Q: What is the target?

A: A RidA family protein from Actinomycetes. The binder, a nanobody, sits where the target's loops meet a short helix. The structures and every change in binding come from computation, not measurement.

Q: Here are the starting sequences, numbered sequentially rather than by an antibody scheme.

Target: MTTIDVYDHGIPAESHFGYAQAIRSGDLIHVSGQLSFDEAGVFHPEDGVAAQLEQTYANLDKVLAHYGATRNQVVSQTLYTVGLVGNAEVVAKGNRAYFGTHRPVSTALGVTELTFPGQLVEISCVIDTKLPA

Nanobody: QVQLQESGGGLVQAGGSLRLSCAASAAIFKFYGIGWYRQAPGKERAAAAAAEAISRRGAADSVKGRFTISRDNAKNTVYLQMNSLKPEDTAVYYCAAQDVVTVRLDYWGQGTQVTVSS

What holds them together?

A: Binder I34 and framework R71 hydrogen-bond to the backbone of target A40. CDR2 reaches target D38, H44 and D47, while CDR3 lies against P12, H16, V42, F43, F116 and P117.

Q: Each mutant alters the parent, the best nanobody so far. What about Y32E and G35L in CDR1, with T102S in CDR3?

A: This is expected to be a much weaker binder. The original residues only graze target P12, V42 and P117, respectively. The mutant has no reliable pose, so contacts cannot identify the cause.

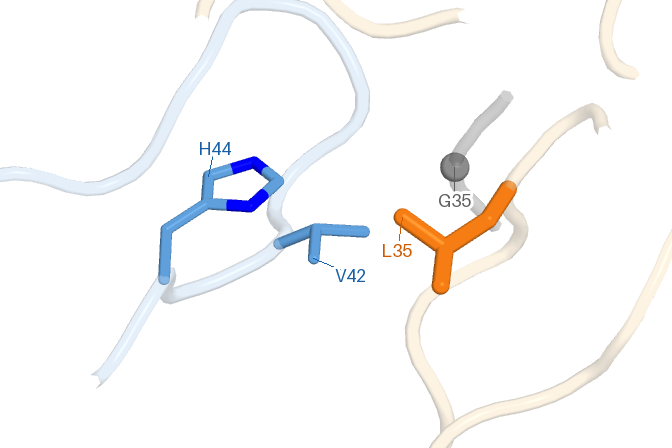
G35L near target V42 and H44, with the old side chain gray, the new one orange and target residues blue. Only one of the repeated predictions is pictured each time, with dashes for its possible hydrogen bonds; only those that persist from model to model count as bonds in the text.

Q: And G35F, V101L and V103Y?

A: They are predicted to weaken binding greatly. In the parent, V101 rests on target H16, and V103 on F43, F116 and P117. Every replacement adds bulk, so crowding is possible, but the mutant cannot be placed confidently.

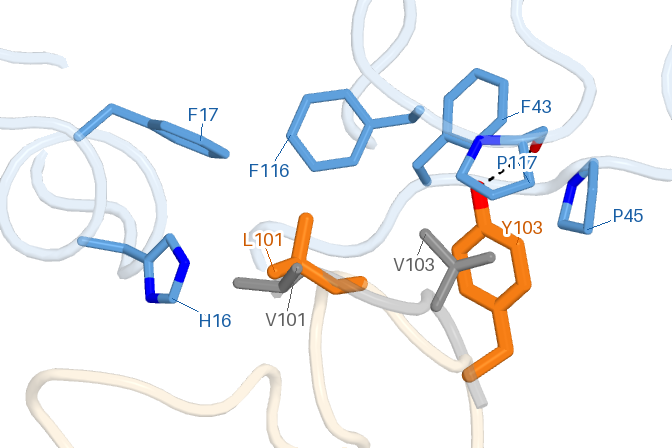
V101L and V103Y near target H16, F43 and F116.

Q: What do F31D, Y32R and R57N do?

A: They are predicted to be helpful, and this mutant becomes the parent. Positions 31 and 32 still only brush target P12. Whereas R57 had no lasting partner, N57 lies against target E54 and hydrogen-bonds to Q55, suggesting that a short amide suits this polar helix. Binder V100 also gains target A13.

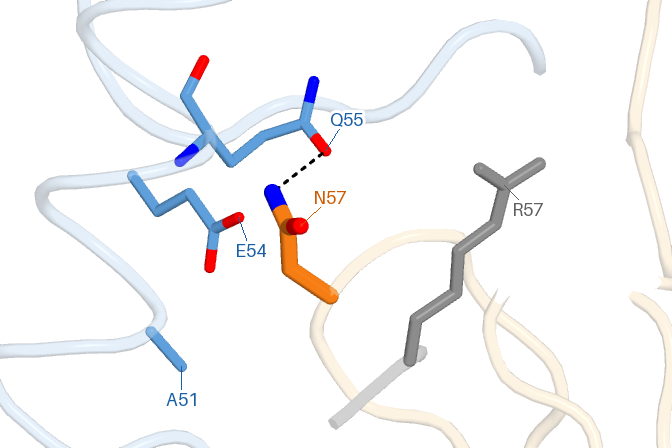
R57N beside target E54 and Q55.

Q: How about I34V, R56P and V103I?

A: The mutant is expected to be a stronger binder and is carried forward. V34 keeps the backbone hydrogen bond to target A40. R56 was by now hardly touching the target, so proline sacrifices little. I103 adds target P45 to its contacts with F43, F116 and P117, plausibly filling that hydrophobic patch better.

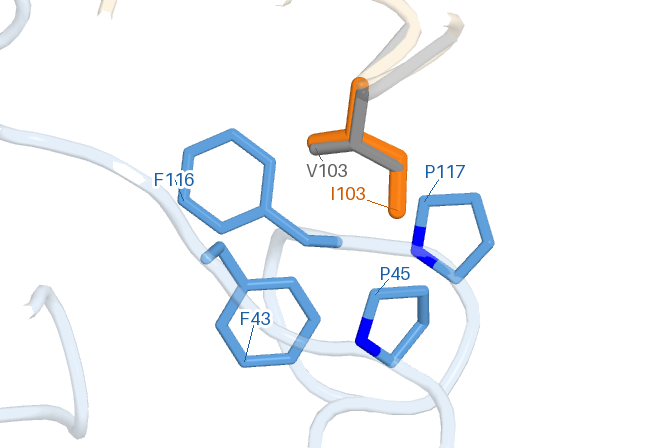
V103I among target F43, P45, F116 and P117.

Q: What of D31I, G58S and V100W?

A: These are predicted to be very harmful. Positions 31 and 58 remain peripheral. Tryptophan at 100 keeps target H16 but trades A13 for F17, and binder V101 loses H16. The large ring may displace its neighbour.

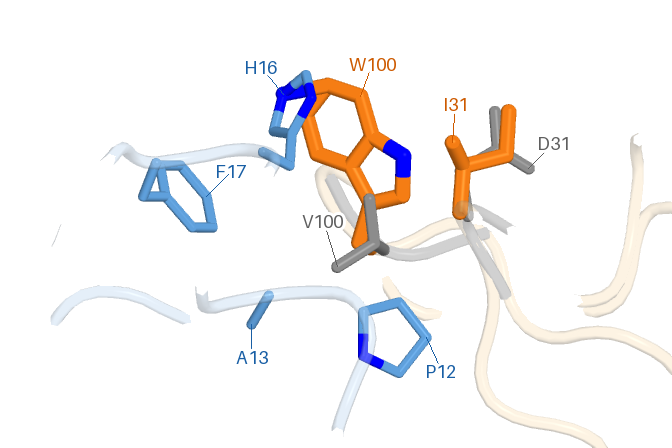
V100W and D31I near target P12, A13, H16 and F17.

Q: Suppose we make V34R and Q98F?

A: The pair is predicted to weaken binding sharply. In the parent, V34 bonds to target A40, while Q98 lies against V42 and hydrogen-bonds to the F43 backbone. Phenylalanine's side chain cannot form such a bond, which may matter, though no dependable pose emerges.

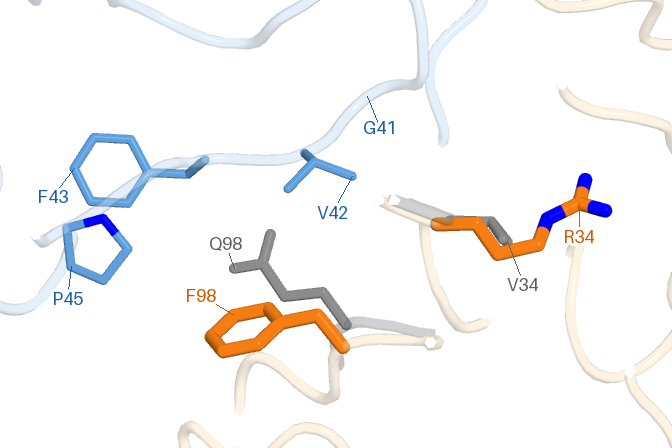
Q98F and V34R, laid onto the parent's pose, near target V42 and F43.

Q: And A53N, I54L and V101I?

A: That mutant is expected to be a weaker binder. N53 hydrogen-bonds to target H44 and E46, which alanine only skimmed, and binder S55 gains a bond to H44. L54 loses a faint H44 contact, and I101 stays on H16. However, binder K64 loses its salt bridge with target E54, and I103 leaves P117, perhaps outweighing the gains.

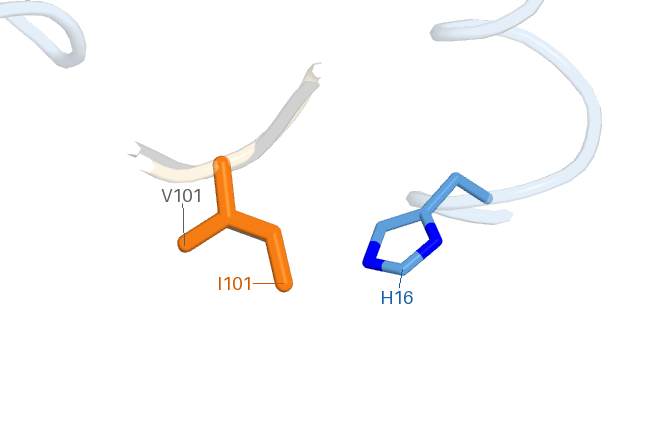
V101I beside target H16.

Q: What happens with G35W, I54N and S55G?

A: They are predicted to be strongly harmful, and no convincing pose remains. Glycine removes the serine hydroxyl, which in the parent hydrogen-bonds to target D47. I54 was marginal, while tryptophan puts a large ring near target V42. Which matters most is unclear.

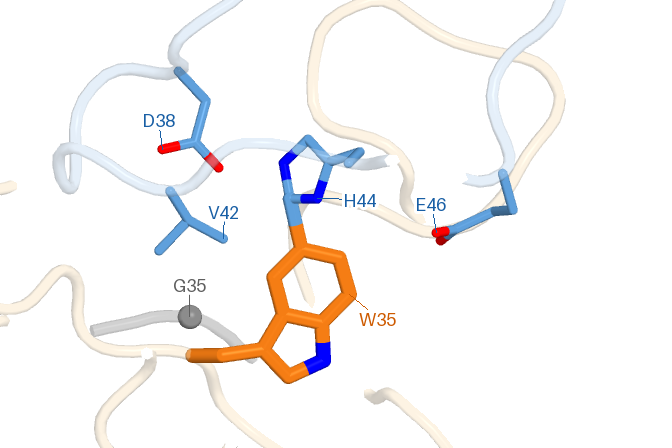
G35W near target V42, H44 and E46.

Q: How do R32L, N57L and G58R fare?

A: The result is expected to be a far weaker binder. L32 stays peripheral. Unlike glycine, R58 forms a salt bridge with target D47 and hydrogen bonds to H44 and Q55. But L57 cannot keep asparagine's bond to Q55, V34 loses its backbone bond to target A40, and V100 leaves A13. The new contacts may come at the cost of shifting the binder.

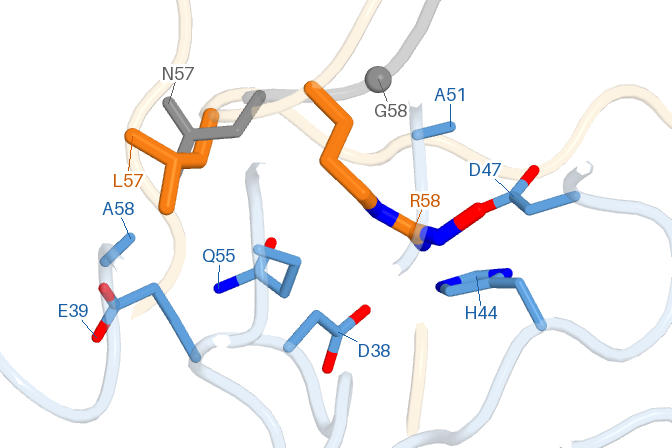
G58R and L57 from N57L near target H44, D47 and Q55, with the parent laid onto the new pose.

Q: What about I54V with G58N?

A: This is predicted to strengthen binding and gives the new parent. V54 makes no lasting contact, and binder S55 eases off target H44. N58 hydrogen-bonds to target D47, which glycine barely reached, and N57 adds a bond to E39. Small amides seem to suit these acidic residues.

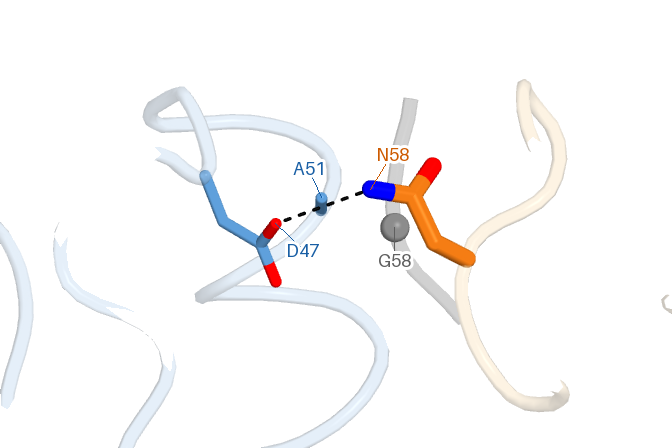
G58N near target D47 and A51.

Q: And R32K, G35N and N57Q?

A: Together they are predicted to be very harmful. Positions 32 and 35 had little contact, but N57 bonded to target E39 and Q55. Glutamine's extra length might spoil that geometry, although without a trustworthy pose this is conjecture.

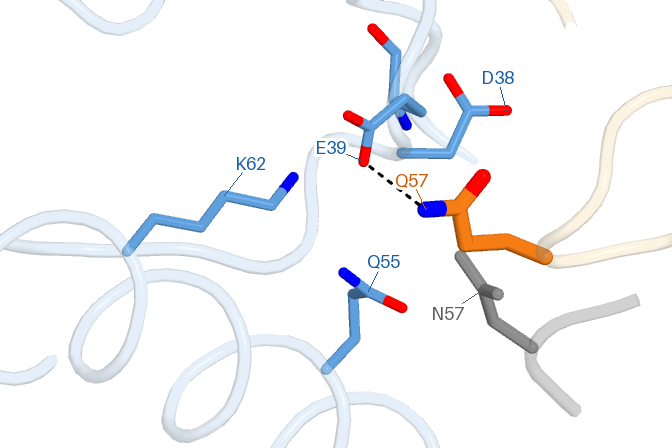
N57Q near target E39 and Q55.

Q: What comes of R32H, V34P and V100S?

A: They are predicted to weaken binding severely, leaving the pose uncertain. R32 was peripheral, but proline lacks the backbone NH that V34 may use to bond with target A40. Serine also offers less nonpolar surface than valine to target A13 and H16.

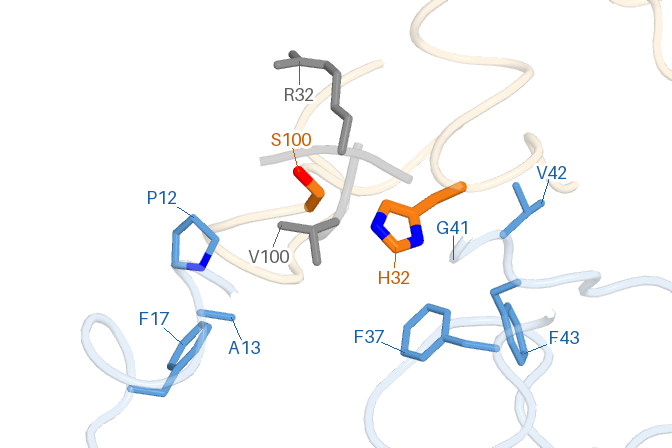
V100S and R32H near target P12, A13 and F37.

Q: How about E52A and S55T?

A: They are predicted to be harmless, with no clear benefit, so the parent stays. Position 52 has no steady partner either way. Threonine leans on target H44 more than serine does, but binder N57 loses its bond to E39, possibly cancelling the gain.

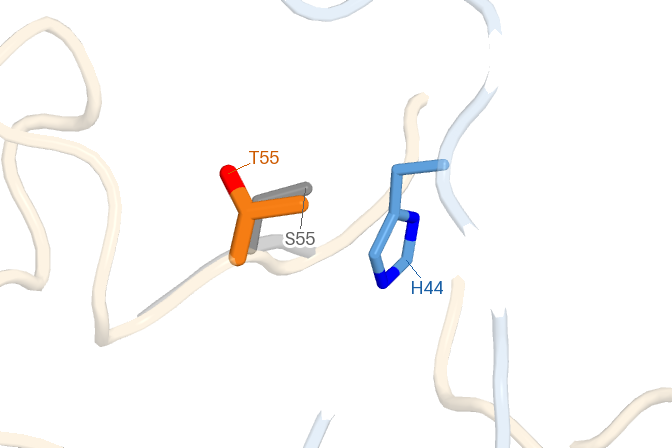
S55T beside target H44.

Q: What do Q98K, V100L and I103V do?

A: They give what is expected to be a much weaker binder. L100 adds target P12, and framework V78 gains A40. K98 keeps the bond to the target F43 backbone but stops resting on that residue, and V103 loses F43 and F116 while gaining P117. Poorer coverage of these aromatics may be responsible.

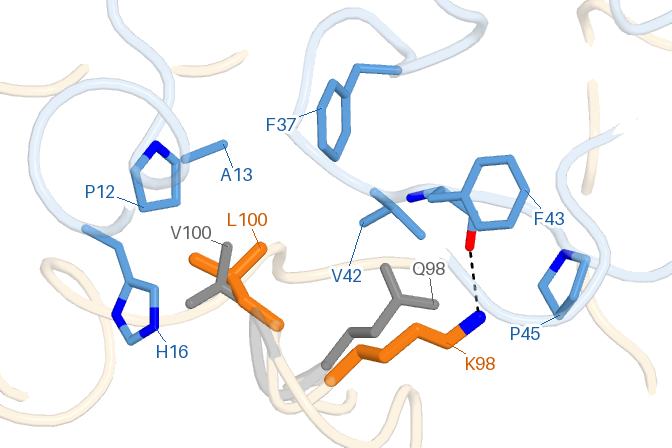
V100L and Q98K near target P12, H16, V42 and F43.

Q: And G35K, S55H and V100I?

A: These are predicted to strengthen binding, and they are kept. Where glycine only grazed target V42, K35 lies along V42 and H44 and forms a salt bridge with E46. Its flexibility and charge may supply what the other replacements there lacked. H55 hydrogen-bonds to target H44 and D47, and I100 adds F37. Binder D31 gains a bond to target H16, though N57 and Q98 pack less closely. No single replacement can be credited.

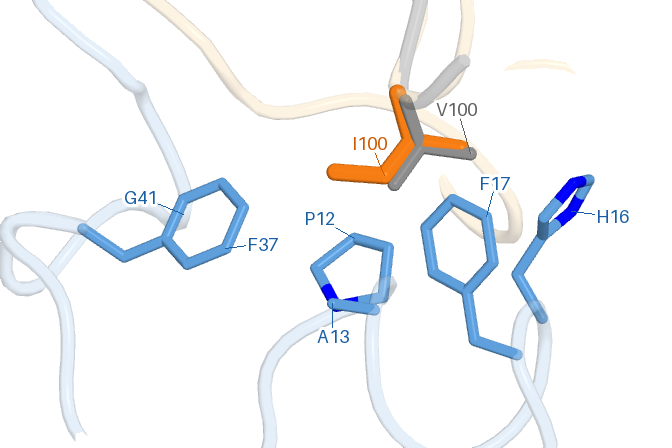
V100I among target A13, H16 and F37.

Q: What about N57W and I103Y?

A: The pair is predicted to be highly harmful. W57 trades hydrogen bonds to target E39 and Q55 for contact with D38 and H44. Y103 keeps isoleucine's partners and adds P117. Yet binder N58 loses its bond to target D47, and Q98 its bond to F43, suggesting the rings disturb their neighbours.

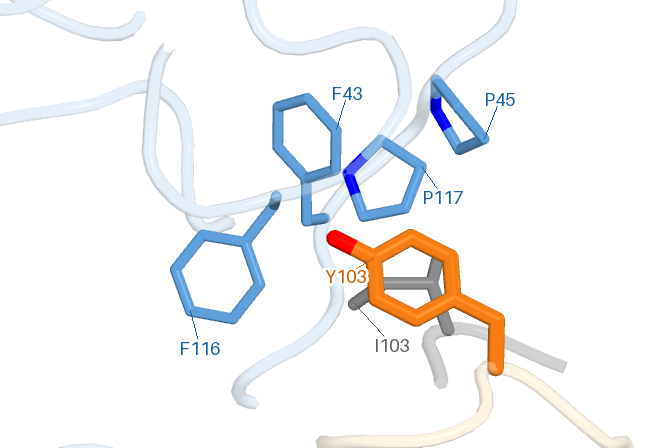
I103Y among target F43, P45, F116 and P117.

Q: Which design is best overall?

A: The mutant that introduced G35K, S55H and V100I. It has a confidently modelled interface and is expected to be a much stronger binder than the starting nanobody.

Its sequence is: QVQLQESGGGLVQAGGSLRLSCAASAAIFKDRGVKWYRQAPGKERAAAAAAEAVHPNNAADSVKGRFTISRDNAKNTVYLQMNSLKPEDTAVYYCAAQDIVTIRLDYWGQGTQVTVSS

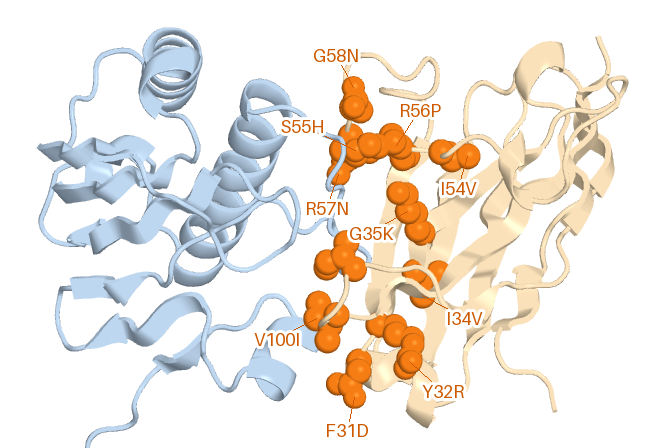
The final complex, with the target pale blue, the binder pale orange and side chains that differ from the start as orange spheres.

Q: So what does this target want from a binder?

A: The predictions favor keeping the anchors to the target backbone: binder V34 and R71 to A40, N73 to G10, and Q98 to F43. For the acidic and polar surface, they favor K35 at target E46, H55 at H44 and D47, N57 at E39 and Q55, N58 at D47, and K64 at E54. In CDR3, they favor branched aliphatic side chains: I100 and V101 around target H16, and I103 on F43, P45 and F116.

They disfavor mutants with large aromatics at binder positions 35, 57, 98, 100 or 103, proline or arginine at 34, or new contacts gained at the expense of those anchors. Because replacements came in groups, each individual preference remains an inference.